# Minibinder design against a Rhabditida ANF_receptor domain-containing protein

This site on an ANF_receptor domain-containing protein from Rhabditida poses a mixed chemical problem: a binder must accommodate an exposed strand edge, hydrophobic side chains on a neighbouring helix, and polar and charged loops. All structures and binding effects here are computed from modelled interfaces, not measured.

Target sequence: MLEFEVVPEFCLRNEQVDFTLGMPINQVITMLQNASRTIHSVELAYSDKDPLSRDIIIRLVKHGIRLYFEPNSQLLRLIEVYDLSNISLRYCSTIFSKPGDEADVSKVGACFGATYPGVYDKKQRLYELNWRGLSLSFTAPKETSTLQTSYVQGTGLGSLQFTNATPPLLAKMTVFKGSLSSPQ

Starting 64-residue binder: MIILSIFDDEGYGLTEEQWDEVEESMDRYLRIAKEAGNDEAYDAASDLFSFIFANRDDYRVTGK

The predicted pose of the binder on its target:
Amino acid sequence: MLEFEVVPEFCLRNEQVDFTLGMPINQVITMLQNASRTIHSVELAYSDKDPLSRDIIIRLVKHGIRLYFEPNSQLLRLIEVYDLSNISLRYCSTIFSKPGDEADVSKVGACFGATYPGVYDKKQRLYELNWRGLSLSFTAPKETSTLQTSYVQGTGLGSLQFTNATPPLLAKMTVFKGSLSSPQ
Amino acid sequence: MIILSIFDDEGYGLTEEQWDEVEESMDRYLRIAKEAGNDEAYDAASDLFSFIFANRDDYRVTGK
């Protein structure tokens, strides 16, 4: 199990690797070679049908991480943690998510502060909250038509409420610079 | 999508036929970039694919 520091708009890093936005893909591959005793099951994915419209993707399969590289420049443009079952996340001095104790909306509000109302993705059944350079998505129940995502007068983002007894848990995190573009 | 396993002890080595398919996919990638007149994408992809081929014995194929 790995722990990573999350720096919104900038990087995902620990003592062994540093995935900094804007890093060339060759530099990332070399860094992963040097960390091969710790990071296993690295995959490279690319499109030969739509190469200039699709990202080049490095997948850290055992760690639930995808690294998206813009196809023209081959610079790292988006870092995605899509499976939190084997990864711990730290912001500043606070571990806000770890396997078996994933963050809920209240926890991330305490960590990152207030943000705009969330966006619901019906296809993935994910409720997405966005800050500058950071997107956090939470699993919603299958009957999401009954969810209320309104602000309640009070303190911070923790005023969002769902009708279920169990709060939605963090399922995906994305680190990016500028405007968030969908992964290709 | 073409998927190559890098630095994976658990994968299987590529057959000659599989490397021929990978090489053809890389050629298509480069040809599309060249036909679009996109020198930046062509140069970057050429460097990446040359690196992959220089290290080909270390690479595996996992599921697509």

The binder's first strand pairs with target Val42, Leu44 and Tyr46. Its first helix lies against target Tyr46, Asp48 and Pro51, and its second reaches target Ile25, Ile29 and Gln74. Substitutions refer to the binder, and each mutant is built on and compared with the reference, the best design so far.

## 1. I6F

I6F leaves predicted affinity about unchanged. On the binder's strand, Phe6 keeps the backbone hydrogen bond to target Val42 and adds contacts with Glu43 and Leu44. Binder Phe7 meanwhile loses target Ile29, which may offset the gain.

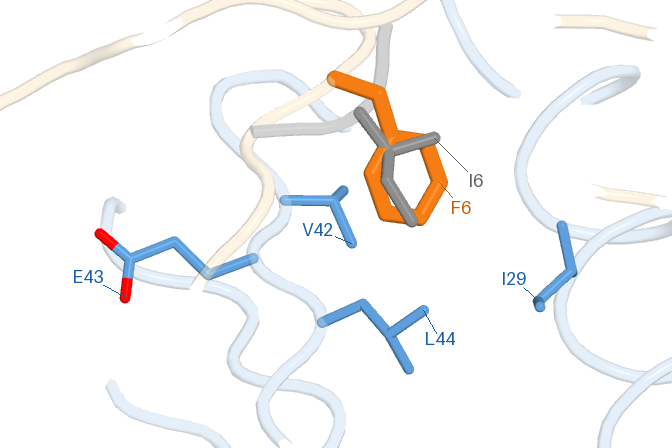
I6F beside target Ile29, Val42, Glu43 and Leu44, with the old side chain gray, the new one orange and target residues blue. The close-ups each come from a single predicted structure, whose polar contacts are dashed; the text goes by what most predictions agree on, which may be fewer bonds.

## 2. A45G

With A45G, predicted affinity increases. Both residues only graze target Gln74 from the second helix, so local contacts do not explain the result. Elsewhere, binder Ile32, Phe51 and Asp58 gain contacts with target Leu52, Asn26 and Gln33 respectively, while others lapse, suggesting a small repositioning. This mutant becomes the reference.

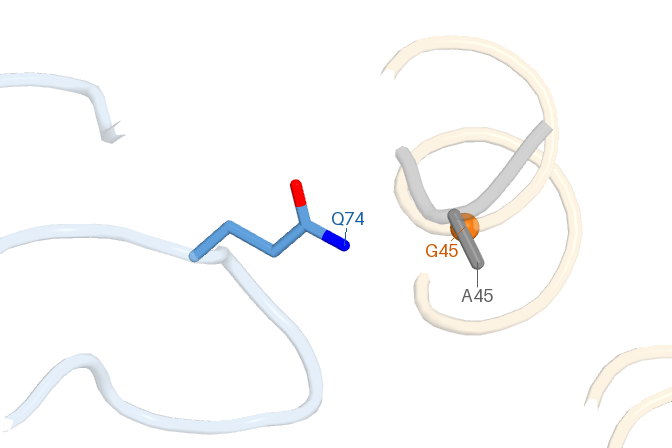
A45G and target Gln74.

## 3. I6S

I6S is expected to be a much weaker binder. Serine keeps the strand pairing and adds a hydrogen bond to the target Val42 backbone, but gives up isoleucine's packing against Val42 and Leu44. The extra bond apparently cannot replace nonpolar contact.

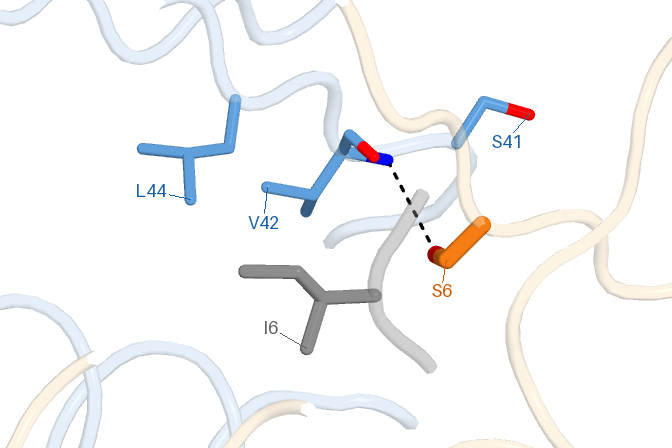
I6S with target Ser41, Val42 and Leu44.

## 4. S5R

S5R comes out behind in the prediction. Binder Ser5 hardly meets the target, whereas arginine forms a salt bridge with target Glu43. Binder Asp58 loses its hydrogen bond to target Gln33, and the new charge pair, perhaps too exposed to contribute much, brings no net benefit.

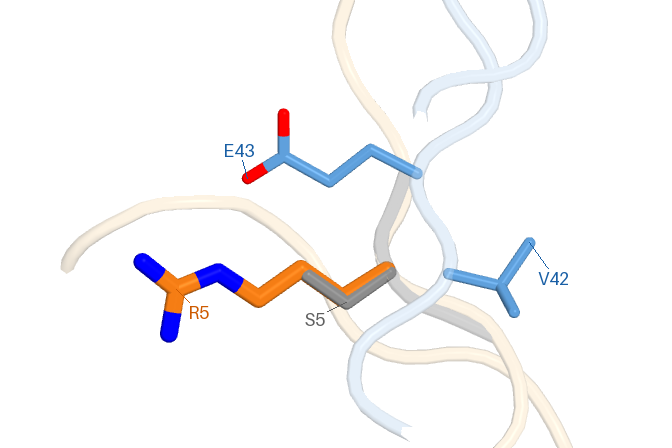
S5R beside target Val42 and Glu43.

## 5. S5R, I6F, A33L

Combining S5R, I6F and A33L gives a far poorer predicted binder. Arg5 pairs with target Glu43 but approaches the like charge of target Arg59, and Phe6 lacks isoleucine's contact with target Leu44. On the first helix, Leu33 meets target Leu52 while binder Ile32 loses it. The cost cannot be assigned to one substitution.

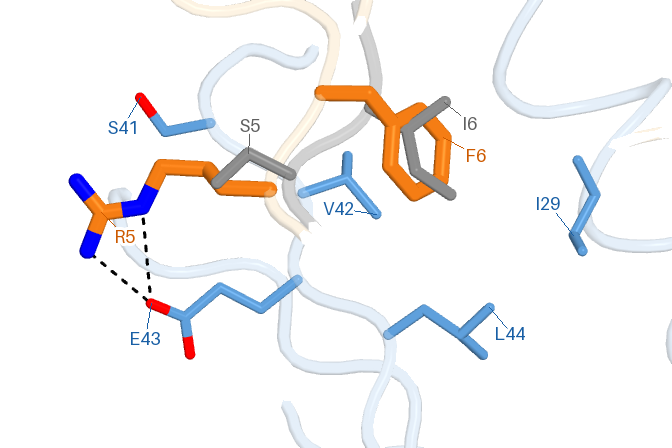
I6F and S5R with target Ile29, Ser41, Val42, Glu43 and Leu44.

## 6. I6K

Predicted affinity decreases sharply with I6K. The backbone bond survives, but side-chain packing against target Val42 and Leu44 disappears, and binder Phe7 loses target Leu32 and Gln33. As with serine, a polar group seems ill suited to this hydrophobic patch.

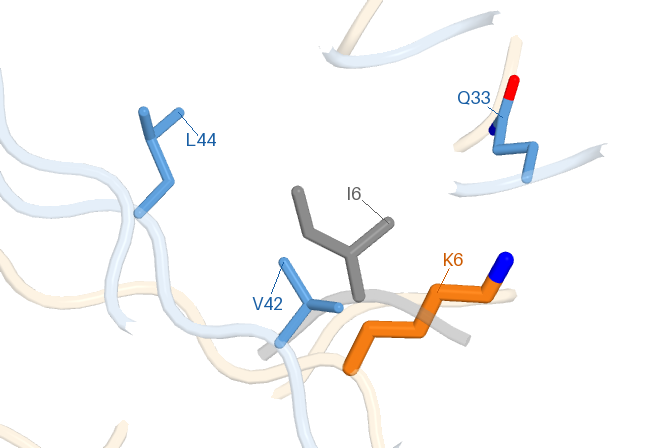
I6K with target Gln33, Val42 and Leu44.

## 7. S5R, I6F, F51L

Together, S5R, I6F and F51L finish about level with the reference in the prediction. Arg5 again sits near target Glu43 and Arg59, Phe6 touches target Val42, and Leu51 preserves phenylalanine's contacts with target Asn26 and Ile29. The contrast with mutant 5 suggests that A33L hurts there, F51L helps here, or both.

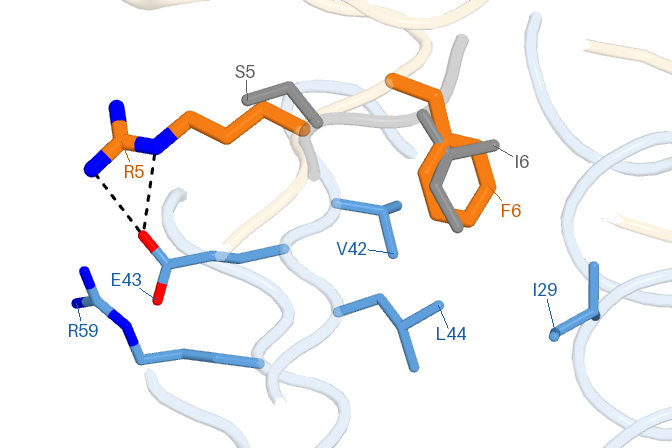
I6F and S5R with target Ile29, Val42, Glu43, Leu44 and Arg59.

## 8. I2L, S25N, L48R

The mutant carrying I2L, S25N and L48R falls far behind in the prediction. Leu2 and Asn25 both lose target Asp48, the hydrogen bond from position 25 to target Tyr46 goes, and binder Arg28 loses its salt bridge. Arg48 hydrogen-bonds to target Gln74 but brings charge beside Ile25 and Ile56. Either region could be responsible.

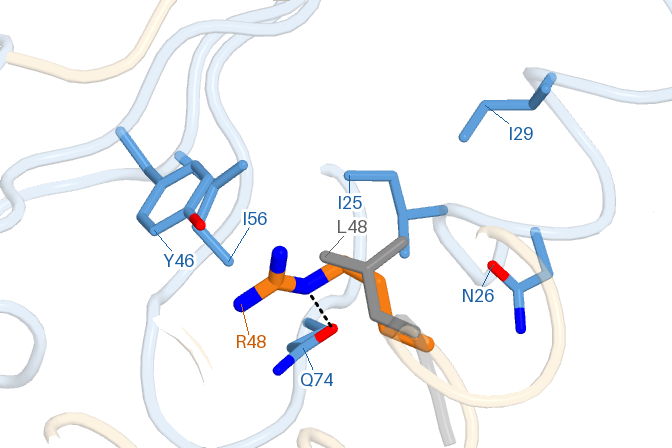
L48R among target Ile25, Asn26, Ile29, Tyr46, Ile56 and Gln74.

## 9. A33I

A33I is a poorer predicted binder. Isoleucine reaches target Pro51 and Leu52, where alanine only brushed Leu52. As in mutant 5, however, binder Ile32 loses target Leu52 and binder Glu40 loses target Asn72. Extra bulk here may displace neighbouring contacts.

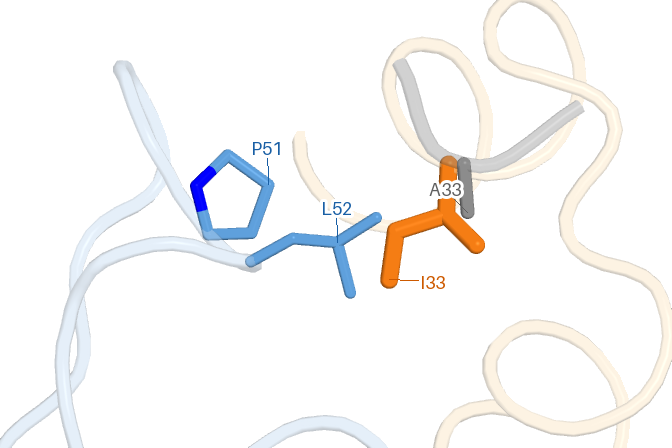
A33I against target Pro51 and Leu52.

## 10. E40R

E40R makes little difference to predicted affinity. Both side chains rest against target Asn72 and Ser73 from the second helix. These partners are uncharged, which may explain why charge reversal is tolerated.

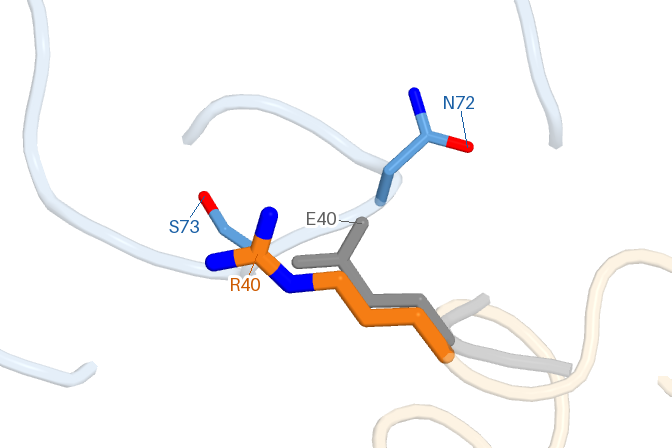
E40R beside target Asn72 and Ser73.

## 11. I2M, V22E, L48G

With I2M, V22E and L48G, predicted affinity decreases greatly. The complex cannot be modelled reliably, so the new contacts are unknown. In the reference, binder Ile2 contacts target Tyr46 and Asp48, Val22 skims Tyr46, and Leu48 meets Gln74. Glycine removes that last side chain and could loosen the helix, but its effect is not isolated.

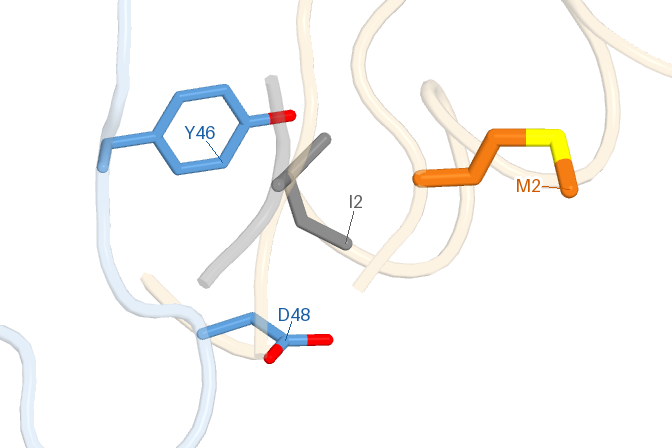
I2M with target Tyr46 and Asp48, the mutant overlaid on the reference pose.

## 12. L48I

L48I is expected to be a weaker binder. Isoleucine trades leucine's contact with target Gln74 for Ile25 and Ile29, and binder Ala44 loses its backbone hydrogen bond to Gln74. Both residues are hydrophobic, so side-chain shape probably matters here.

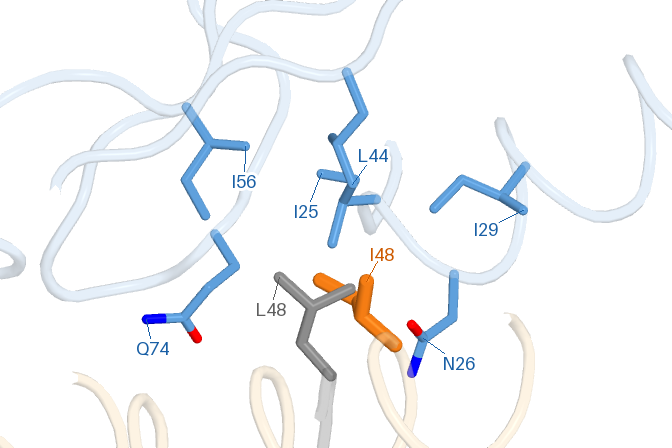
L48I among target Ile25, Asn26, Ile29, Leu44, Ile56 and Gln74.

## 13. I3T, I6Q, G13A

I3T, I6Q and G13A together yield a much poorer predicted binder. Thr3 still touches target Glu43, and loop position 13 has no consistent target contact before or after. Gln6 loses the packing against target Val42 and Leu44, making it the likeliest cause given the serine and lysine mutants.

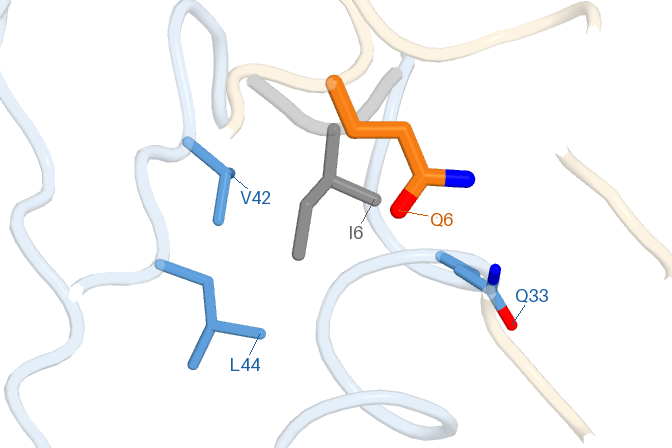
I6Q with target Gln33, Val42 and Leu44.

## 14. I3F, L4N, N38V

The combination of I3F, L4N and N38V comes out far behind in the prediction. No dependable binding arrangement emerges. In the reference, binder Ile3 touches target Glu43, Leu4 pairs with the Leu44 backbone, and Asn38 hydrogen-bonds to Asn72. Valine cannot make that side-chain bond, and asparagine may destabilize the strand, but these effects cannot be separated.

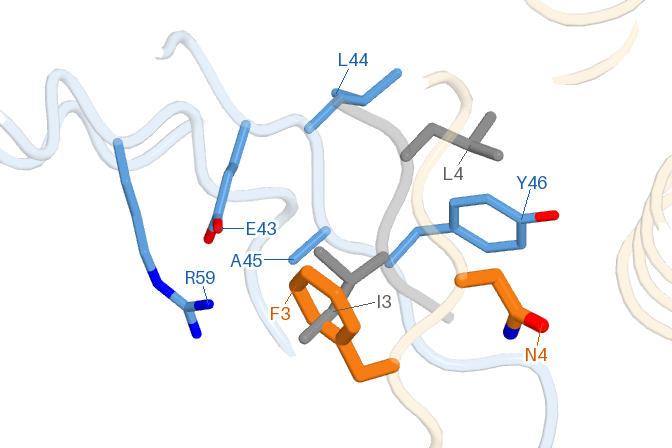
I3F and L4N overlaid on the reference pose, with target Glu43, Leu44, Ala45, Tyr46 and Arg59.

## 15. S5R, F7G, F51L

With S5R, F7G and F51L, the design comes out ahead in the prediction. Arg5 now hydrogen-bonds to target Ser41, and Leu51 retains target Asn26 and Ile29. Gly7 gives up the loop's contacts with target Leu32, Gln33, Ser36 and Val42. Binder Tyr29 and Asp47 gain hydrogen bonds to target Gln74 and Asn26 respectively, although two others are lost. No single substitution can be credited, and all three enter the reference.

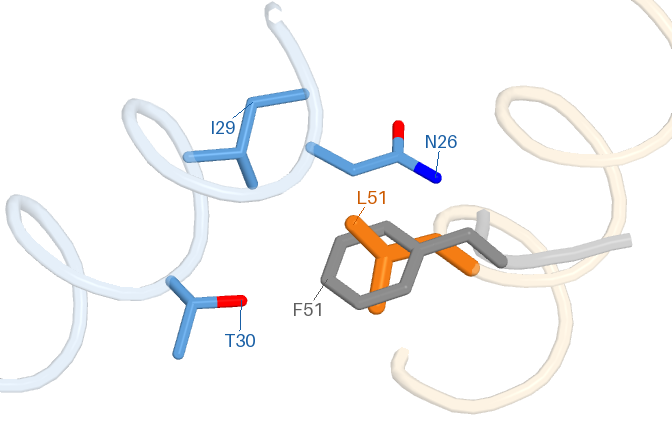
F51L beside target Asn26, Ile29 and Thr30.

## 16. I6F

On this background, I6F increases predicted affinity. Where isoleucine touched only target Val42, the ring also reaches Ile29, Leu32 and Gln33, and binder Gly7 gains a backbone hydrogen bond to target Ser41. Phe6 covers much of the surface that binder Phe7 once held. Competition between the two rings may explain why earlier I6F mutants brought no gain. The substitution is kept.

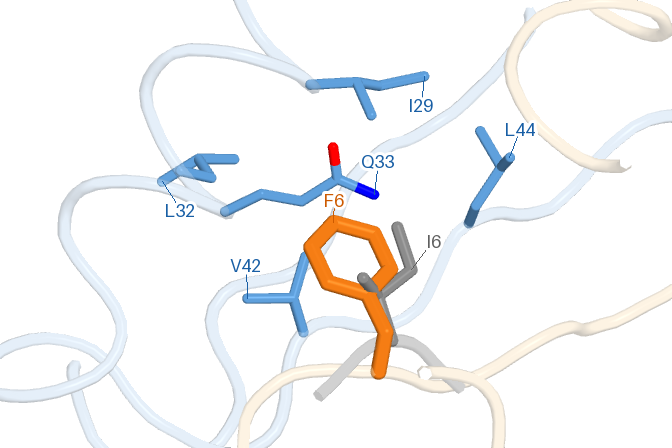
I6F with target Ile29, Leu32, Gln33, Val42 and Leu44.

## 17. L51K

Predicted affinity holds roughly steady with L51K. Lysine keeps the contacts with target Asn26 and Ile29 and adds a hydrogen bond to Thr30, while binder Tyr29 loses its bond to target Gln74. Lysine's hydrocarbon stem can probably stand in for leucine here.

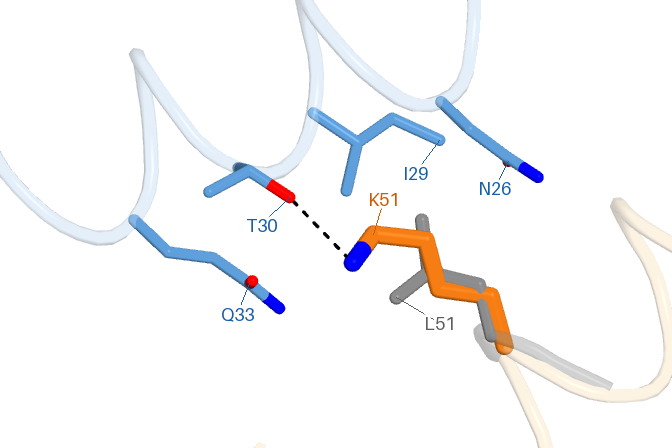
L51K beside target Asn26, Ile29, Thr30 and Gln33.

## 18. I2Q

I2Q is expected to bind about as well as the reference. Glutamine retains the backbone bond and packing with target Tyr46 but loses Asp48, to which binder Ser25 gains a hydrogen bond. Strand pairing may matter more here than hydrophobicity.

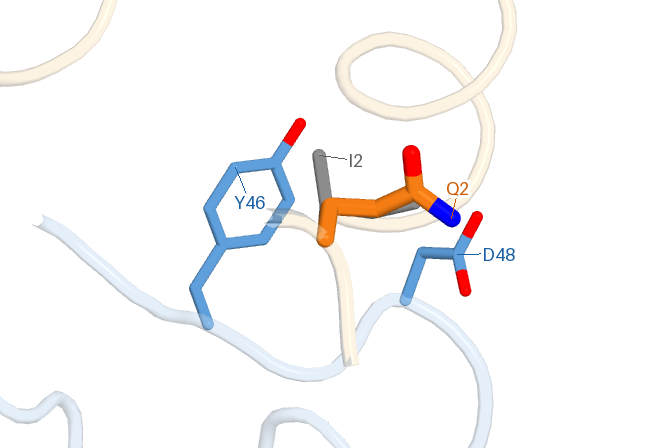
I2Q with target Tyr46 and Asp48.

## The final design

The best design is mutant 16, carrying S5R, I6F, F7G, A45G and F51L. Its interface is modelled with confidence, and its predicted affinity is far higher than the starting binder's.

Final sequence: MIILRFGDDEGYGLTEEQWDEVEESMDRYLRIAKEAGNDEAYDAGSDLFSLIFANRDDYRVTGK

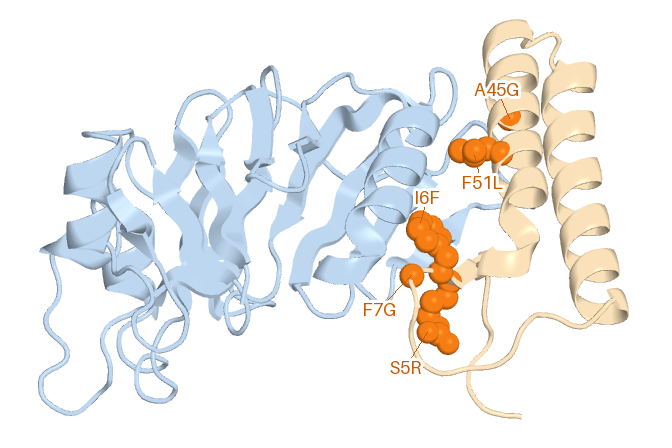
The final complex, with the target pale blue, the binder pale orange and side chains that differ from the start as orange spheres.

## What this target wants

The predictions favor a binder strand paired through positions 2, 4, 6 and 7 with target Tyr46, Leu44, Val42 and Ser41. Position 6 needs a hydrophobic side chain, with phenylalanine beside Gly7 the best arrangement tried, covering target Ile29, Leu32 and Val42.

On the binder's helices, they favor Gly45, a small residue at 33, and Leu48 against target Ile25 and Gln74. Binder Ser25, Arg28 and Tyr29 hold the region around target Tyr46 and Asp48 in the best design, though none is tested alone. Positions 2, 40 and 51 tolerate glutamine, arginine and lysine respectively.

The predictions argue against polar or charged residues at binder position 6, added bulk at 33, isoleucine at 48, and relying on a salt bridge to target Glu43 alone.